# Fitting a minibinder to a DUF3052 protein

The starting design is a 91-residue minibinder with four helices. It sits against a DUF3052 domain-containing protein from a Caldilineaceae bacterium. Every structure and binding outcome here comes from computer prediction, and none has been measured.

Target sequence: MASLFAKLQYKNQETILLLNAPAEFQPYLTEIVEQAHIDNAPDGDKRYDFAIVFVKSGAEVAASSALASTHMNDDAVLWFAYPKKSSQKYQTDINRDHGWQPLGDLGYEPVRQVAIDADWSALRFRTASHIKSMTRGFAMSEEGKRRTKKS

Starting binder: SLRRRALRQLRRLRRYLIRRLRREGKLTRESRARVERAVDRAMRAVRRRRGLTAEQAYQELEAVAAEVQEQLGILGSDIDNYAESLGRRLQ

Computed backbone of the complex, before any changes:
Amino acid sequence: MASLFAKLQYKNQETILLLNAPAEFQPYLTEIVEQAHIDNAPDGDKRYDFAIVFVKSGAEVAASSALASTHMNDDAVLWFAYPKKSSQKYQTDINRDHGWQPLGDLGYEPVRQVAIDADWSALRFRTASHIKSMTRGFAMSEEGKRRTKKS
Amino acid sequence: SLRRRALRQLRRLRRYLIRRLRREGKLTRESRARVERAVDRAMRAVRRRRGLTAEQAYQELEAVAAEVQEQLGILGSDIDNYAESLGRRLQ
Repeated sequence: MASLFAKLQYKNQETILLLNAPAEFQPYLTEIVEQAHIDNAPDGDKRYDFAIVFVKSGAEVAASSALASTHMNDDAVLWFAYPKKSSQKYQTDINRDHGWQPLGDLGYEPVRQVAIDADWSALRFRTASHIKSMTRGFAMSEEGKRRTKKS
Repeated sequence: SLRRRALRQLRRLRRYLIRRLRREGKLTRESRARVERAVDRAMRAVRRRRGLTAEQAYQELEAVAAEVQEQLGILGSDIDNYAESLGRRLQ
């Protein structure tokens, strides 16, 4: 049975950027702490191959995406975690389909969704240039929009 | 046999993905063809694998789920959860 980090496509990256994680996420980190260093903020000019960014609002998406995007290596595994609609702990103005335009403006497209637990879902983002084939009716990045428009 | 069961689970995943596209109003000739290609590739891998293991068959189900989400932008933990549930039937 796949563990959480296997579902998040963790592949033994040595350093993980973990932004705004709630306290309830800490136990999951035991799966990888012997393999990876976990940074709770970008370390100088350091770039990451794996990041998880927790957000609860469109404003947090905008701020965190700007910060995270300047610290990602090419085609890094980038997750944004957000509260589920069914969560009894958190309220949010974002969902799977809404609130992500700041990432679109940075060239990203959502490519996968995973449930973390009862309160949190996560979306993986890749830059459109790394998506080999796009058959979508809608895209949020400039490159994605060009590739999904048909005459 | 394991191979026959794996092929059956891949056909179930295909039906699930097609229904999912239809429910979201995203079923077109092109999107159906993308699902069919991903599943057919996985089925060929299962048919040709000498000494097929349950883990290898599960990996094919997972690969289809990932490929479809990336290519078609149909996102949801339900897709990965369903693929996982089909994989559990192989173990």

The binder's helix 3 and the loop after it lie along the target strand running from Pro110 to Ala115. Helix 2 meets a target loop at Ser133 and Thr135, while helix 4 reaches Val114, Ala115 and Met1. Each mutant is built on the best design so far and compared with it, and all changes are in the binder.

## Helix 3 and the loop that follows

In your opinion, does Ala66Asp push the binder's predicted affinity up or down?

Prediction: Down, and by a lot. Ala66, in helix 3, only grazes the target's Arg112. An aspartate might seem a natural partner for that arginine, yet the mutant has no reliable docked position. The spot may be too confined for a charged group that must shed water to enter. Ala66 stays.

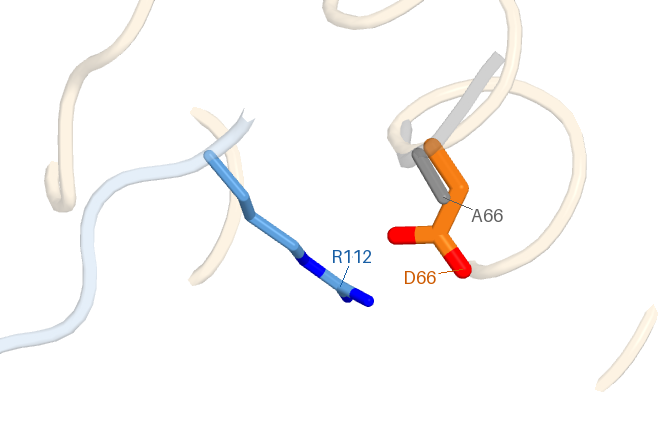
Ala66Asp laid onto the earlier design's pose beside Arg112, with the old side chain gray, the new one orange and the target's residues blue. In every panel, a dashed line is a polar contact in that particular model; the description keeps to bonds found in a majority of the models.

Will Leu75Ala let the binder engage the target more strongly in the model?

Prediction: No, far less strongly. Leu75, in the loop after helix 3, rests against the target's Pro110, Val111 and Arg112, and its backbone hydrogen-bonds to Arg96. With alanine, no convincing complex forms. A methyl group probably covers too little of this patch, and the change is dropped.

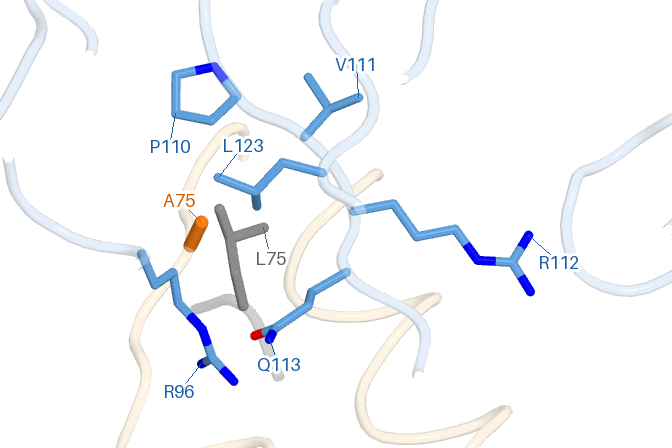
Leu75Ala with the target's Arg96, Pro110, Val111, Arg112, Gln113 and Leu123.

Would Glu30Asp + Arg34Ile + Glu70Asp be expected to hurt how this binder sticks?

Prediction: Yes, badly. In helix 2, Glu30 touches the target's Thr135 and Arg34 hydrogen-bonds to Ser133. In helix 3, Glu70 lies against the target's Val111 and Ile131 and forms a salt bridge with Arg126. A shorter aspartate might not span that distance, but the mutant's placement is uncertain and no single change can be blamed. None is kept.

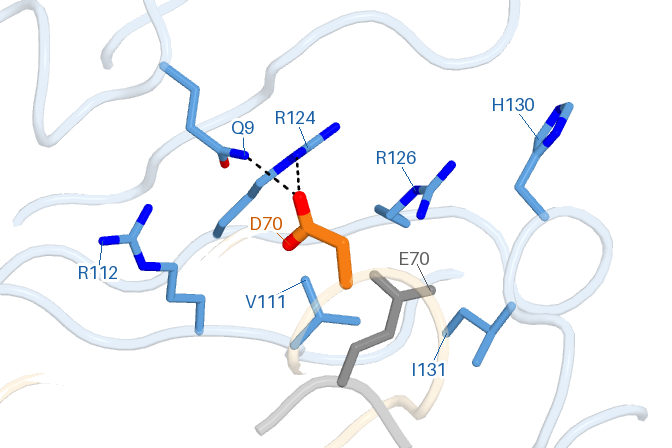
Glu70Asp among target residues including Val111, Arg126 and Ile131.

With Glu62Ser + Ala65Val + Leu75Phe, is modelled binding tightened or loosened?

Prediction: Tightened, by the look of it. Phe75 keeps the leucine's contacts and extends to the target's Gln113 and Leu123. In helix 3, Ser62 gives up a salt bridge with the target's Arg112 and now only brushes it, as does Val65. The binder's Gln69 gains a hydrogen bond to that arginine. Fuller coverage by the aromatic ring is a plausible reason for the gain, though the changes come together. This becomes the best design so far.

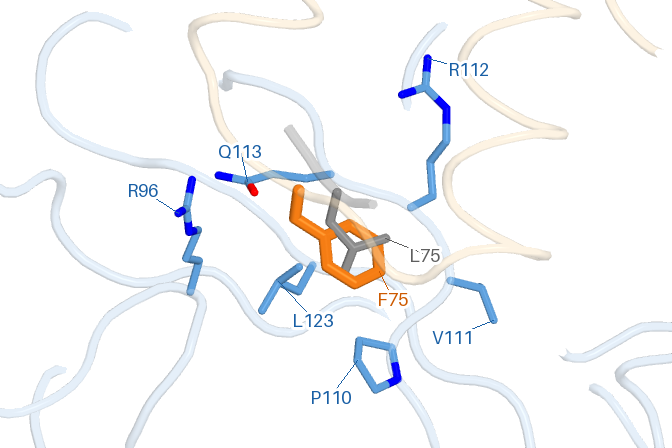
Leu75Phe with the target's Arg96, Pro110 through Gln113, and Leu123.

Which label do you expect for Ala66Glu + Glu70Phe + Phe75Tyr: beneficial, detrimental or neutral?

Prediction: Detrimental, severely so. The mutant finds no dependable pose. It puts an acid at position 66 beside the target's Arg112, removes the charge that pairs Glu70 with the target's Arg126, and adds a hydroxyl to the closely packed ring at 75. Any of these could be responsible, and all are discarded.

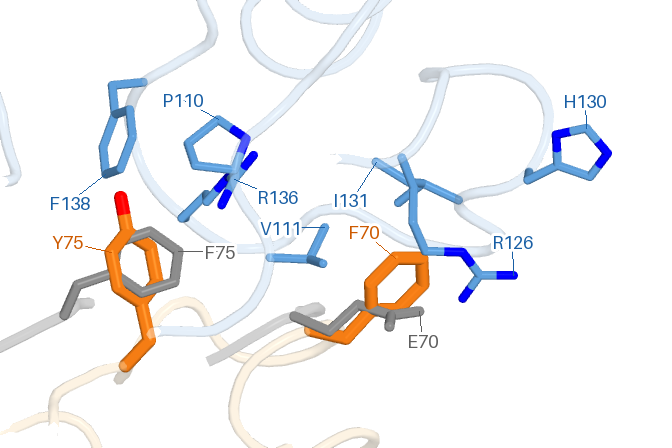
Phe75Tyr and Glu70Phe near the target's Pro110, Val111, Arg126, Ile131 and Arg136.

## Helix 4 and the contacts near Thr135

What is your view on Ser77Glu: does computed affinity go up or down?

Prediction: Up. In the best design so far, Ser77 of helix 4 hardly reaches the target's Gln113. The longer glutamate settles against the target's Lys84. No salt bridge appears, but extra reach and a negative charge near a lysine could both help. The change is carried forward, although the binder's Arg34 loses its packing against Thr135.

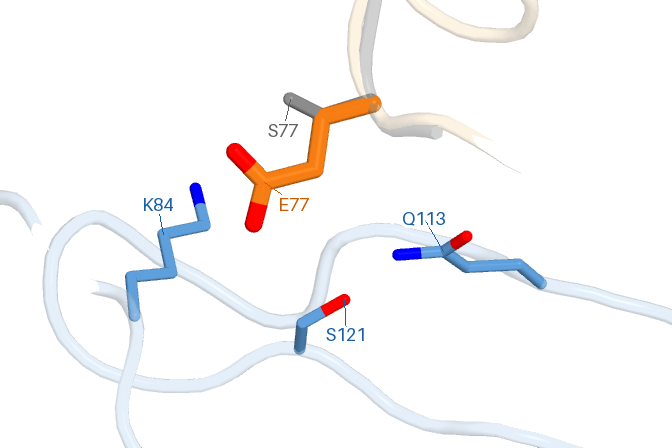
Ser77Glu with the target's Lys84, Gln113 and Ser121.

Will Val65Ile + Glu70Asp + Asn81Asp give stronger predicted engagement?

Prediction: No, much weaker. Val65 skims the target's Arg112, and Asn81 in helix 4 has no lasting contact. The mutant cannot be placed with confidence. Glu70Asp features in a large drop again, which suggests that glutamate's length matters for reaching the target's Arg126, without proving it. The set is dropped.

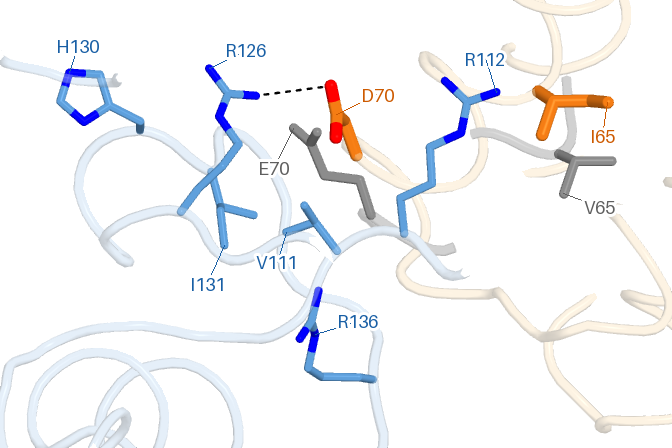
Glu70Asp and Val65Ile near the target's Val111, Arg112, Arg126 and Ile131.

Would Ile18Leu + Arg34Phe + Arg37Met + Gln71Arg hurt binding in the model?

Prediction: Yes, it is expected to hurt. Positions 18 and 37, in helices 1 and 2, stay clear of the target. Phe34 loses the arginine's hydrogen bond to the target's Thr135 and offers nothing in return. At the end of helix 3, Arg71 keeps the glutamine's contacts and adds others with the target's Met134 and Thr135. Those extra contacts evidently do not offset the set's costs, and it is not kept.

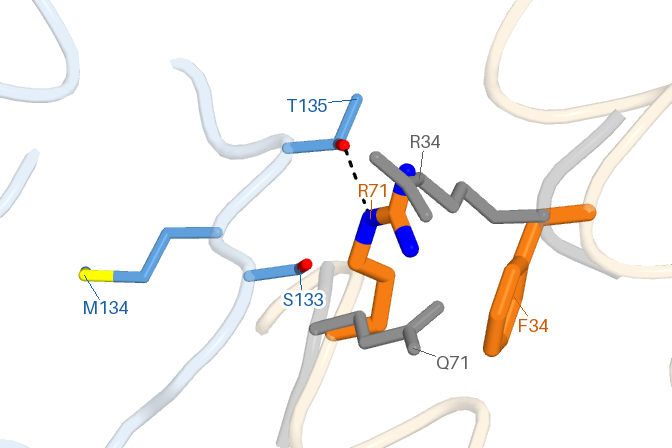
Gln71Arg and Arg34Phe beside the target's Ser133, Met134 and Thr135.

With Ala33Arg + Glu70Ser + Gln71Asn, should we expect tighter or looser binding?

Prediction: Looser, it seems. Position 33 in helix 2 makes no steady contact either way, and Asn71 adds hydrogen bonds to the target's Thr135 and Arg136. Ser70 keeps its backbone bonds but loses the salt bridge to the target's Arg126 and the packing against Val111 and Ile131. The binder's Asp80 also loses its salt bridge to Arg112. These losses probably outweigh the new bonds, and the best design so far stands.

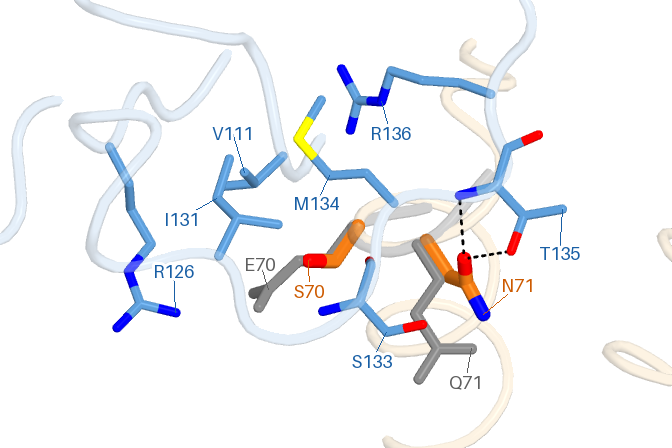
Glu70Ser and Gln71Asn with the target's Val111, Arg126, Ile131 and Ser133 through Arg136.

## Around Arg112 and the edges of the interface

Choose one predicted label for Arg34Ile + Gln59Glu + Ala66Ser + Gly87Ala: beneficial, detrimental or neutral.

Prediction: Beneficial. Where Ala66 simply leans on the target's Arg112, serine hydrogen-bonds to both Arg112 and Gln9. A small, uncharged hydroxyl may suit this space where the acids tried there do not. Ile34 trades a hydrogen bond to the target's Thr135 for packing, and the binder's Tyr58 now meets Ala2. Glu59 and Ala87 stay off the target, though alanine may steady helix 4. Credit cannot be divided, and all four changes are kept.

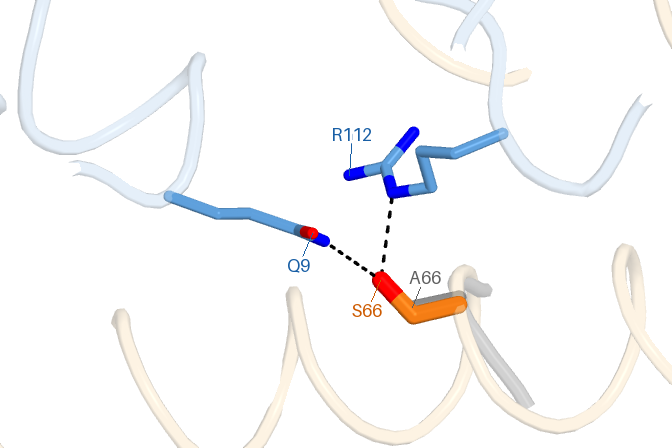
Ala66Ser with the target's Gln9 and Arg112.

Do you think Arg20Asp + Glu30Asn + Leu72Thr + Glu77Tyr moves predicted affinity up or down?

Prediction: Down. Replacing Arg20 in helix 1 removes a positive charge near the target's Arg96, which ought to help. However, Asn30 loses hold of the target's Thr135, and Thr72 barely reaches it, whereas leucine lay against it. Tyr77 abandons the glutamate's contacts with the target's Lys84 and Ser121 and just grazes Arg96. These losses likely dominate, and the set is dropped.

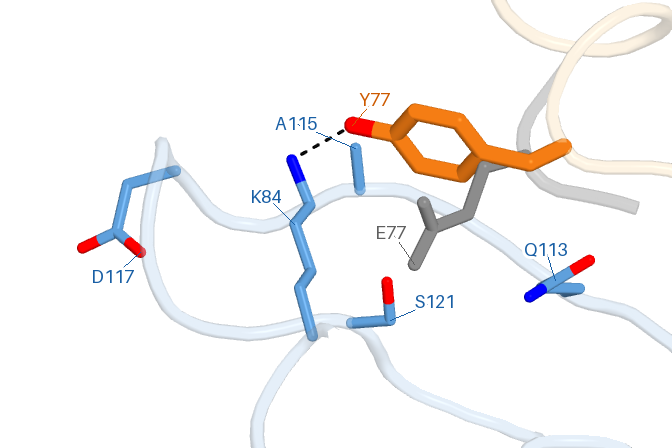
Glu77Tyr near the target's Lys84, Gln113, Ala115 and Ser121.

Will Ala83Leu + Gln91Phe let the modelled binder engage more strongly?

Prediction: Yes, more strongly. Gln91, the binder's last residue, scarcely meets the target's Met1, while phenylalanine lies against both Met1 and Ala2. Leu83 in helix 4 makes only a glancing contact with the target's Arg112. Covering the nonpolar residues at the start of the target chain is a plausible benefit, though neither change is tested alone. Both go forward, even as the binder's Glu77 loses a hydrogen bond to Ser121.

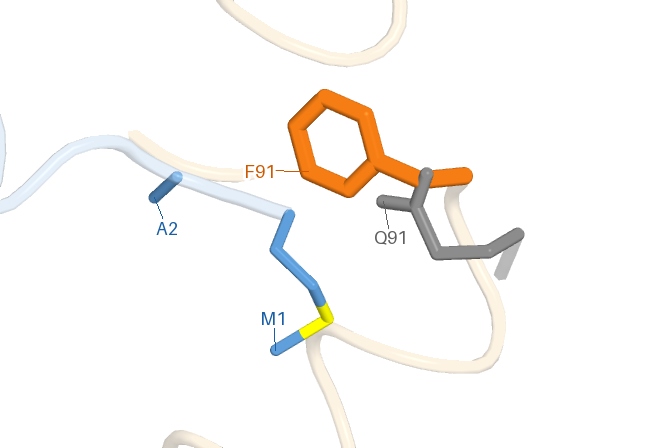
Gln91Phe with the target's Met1 and Ala2.

Would Ser66Tyr + Asp80Val be predicted to hurt the binder's grip?

Prediction: Yes, it should hurt. Tyr66 presses against the target's Arg112 and Val114 but loses the serine's hydrogen bonds, and the binder's Ser62 and Val65 lose their hold on Arg112. In helix 4, Val80 lies along the target strand but gives up the aspartate's salt bridge to Lys7 and hydrogen bond to the Ala115 backbone. Nonpolar packing seems a poor substitute for these polar links. Neither change is kept.

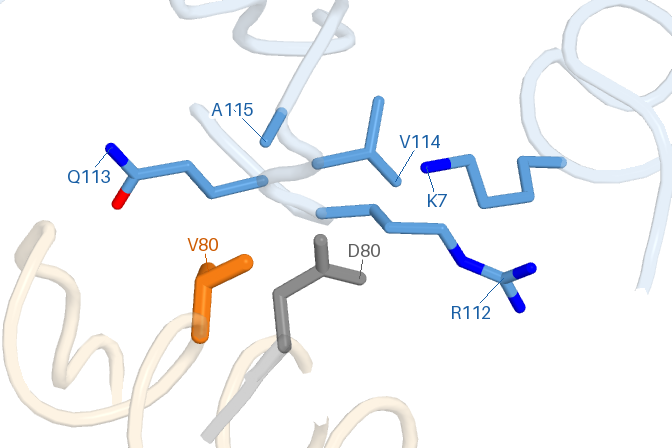
Asp80Val with the target's Lys7 and Arg112 through Ala115.

With Ser66Asp + Phe75Arg, is computed binding tightened or loosened?

Prediction: Loosened, and greatly. Asp66 forms a salt bridge with the target's Arg112, and Arg75 forms one with Asp97. Yet Arg75 also brings positive charge close to the target's Arg96 and Arg136, and loses the ring's packing against Val111 and Arg112. Repulsion and poorer packing may contribute, but aspartate at 66 is already predicted to be costly on its own in the starting design. Both changes are discarded.

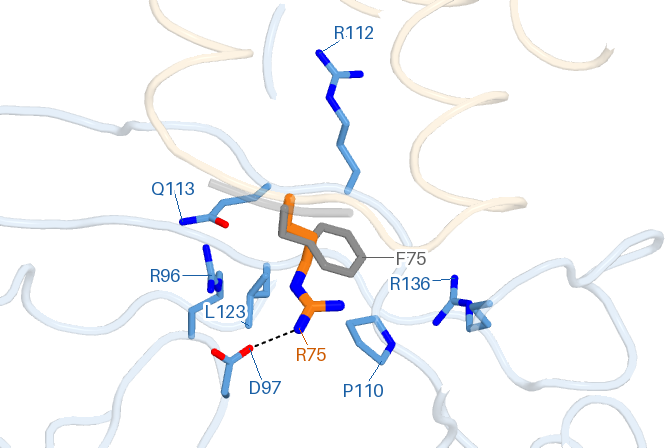
Phe75Arg among target residues including Arg96, Asp97, Pro110, Arg112 and Arg136.

Which predicted label fits Glu30Arg: beneficial, detrimental or neutral?

Prediction: Neutral. Arginine loses the glutamate's hydrogen bond to the target's Thr135 but still rests against it. Since reversing the charge makes little difference, a long side chain may matter more here than its charge. Glu30 stays.

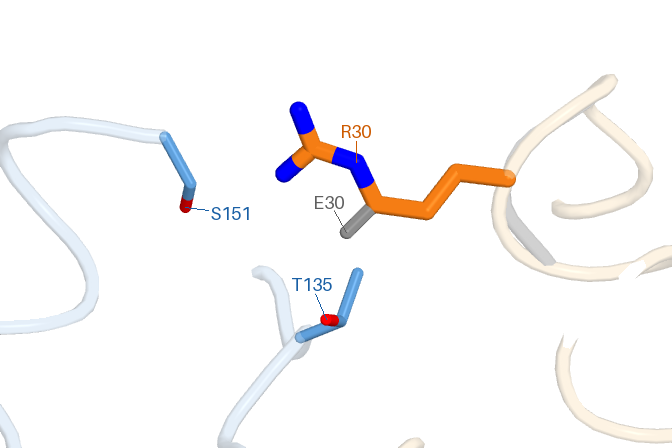
Glu30Arg with the target's Thr135 and Ser151.

## The whole interface

The best design overall is the one produced by Ala83Leu + Gln91Phe. It also carries Arg34Ile, Gln59Glu, Glu62Ser, Ala65Val, Ala66Ser, Leu75Phe, Ser77Glu and Gly87Ala. It is predicted to bind far better than the starting design, and its interface is modelled with confidence.

Final binder: SLRRRALRQLRRLRRYLIRRLRREGKLTRESRAIVERAVDRAMRAVRRRRGLTAEQAYEELSAVVSEVQEQLGIFGEDIDNYLESLARRLF

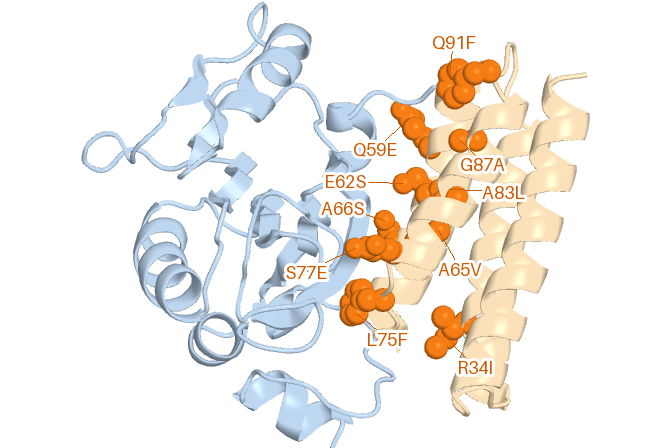
The final complex, with the target pale blue, the binder pale orange and the side chains that differ from the start as orange spheres.

The predictions favor a large hydrophobic side chain at binder position 75, with phenylalanine covering the target's Pro110 through Gln113. They favor glutamate at 70, long enough to lie across the target's Val111 and Ile131 and pair with Arg126, although that position is never changed alone. Around the target's Arg112, the preferred design uses the uncharged Ser62, Val65, Ser66 and Gln69.

On helix 4, the predictions favor acids near the target's lysines: Glu77 by Lys84, and Asp80 and Glu84 by Lys7. At the edges, the binder's Ile34 and Leu72 cover Thr135, Gln71 bonds to the same loop, and Phe91 covers Met1 and Ala2.

The clearest things to avoid are alanine at 75 and aspartate at 66. Mutants that replace Glu70, put glutamate or tyrosine at 66, or put tyrosine or arginine at 75 are also predicted to bind worse, though always alongside other changes. Even on this arginine-rich surface, the predictions favor a well-fitting side chain over one that merely adds a salt bridge.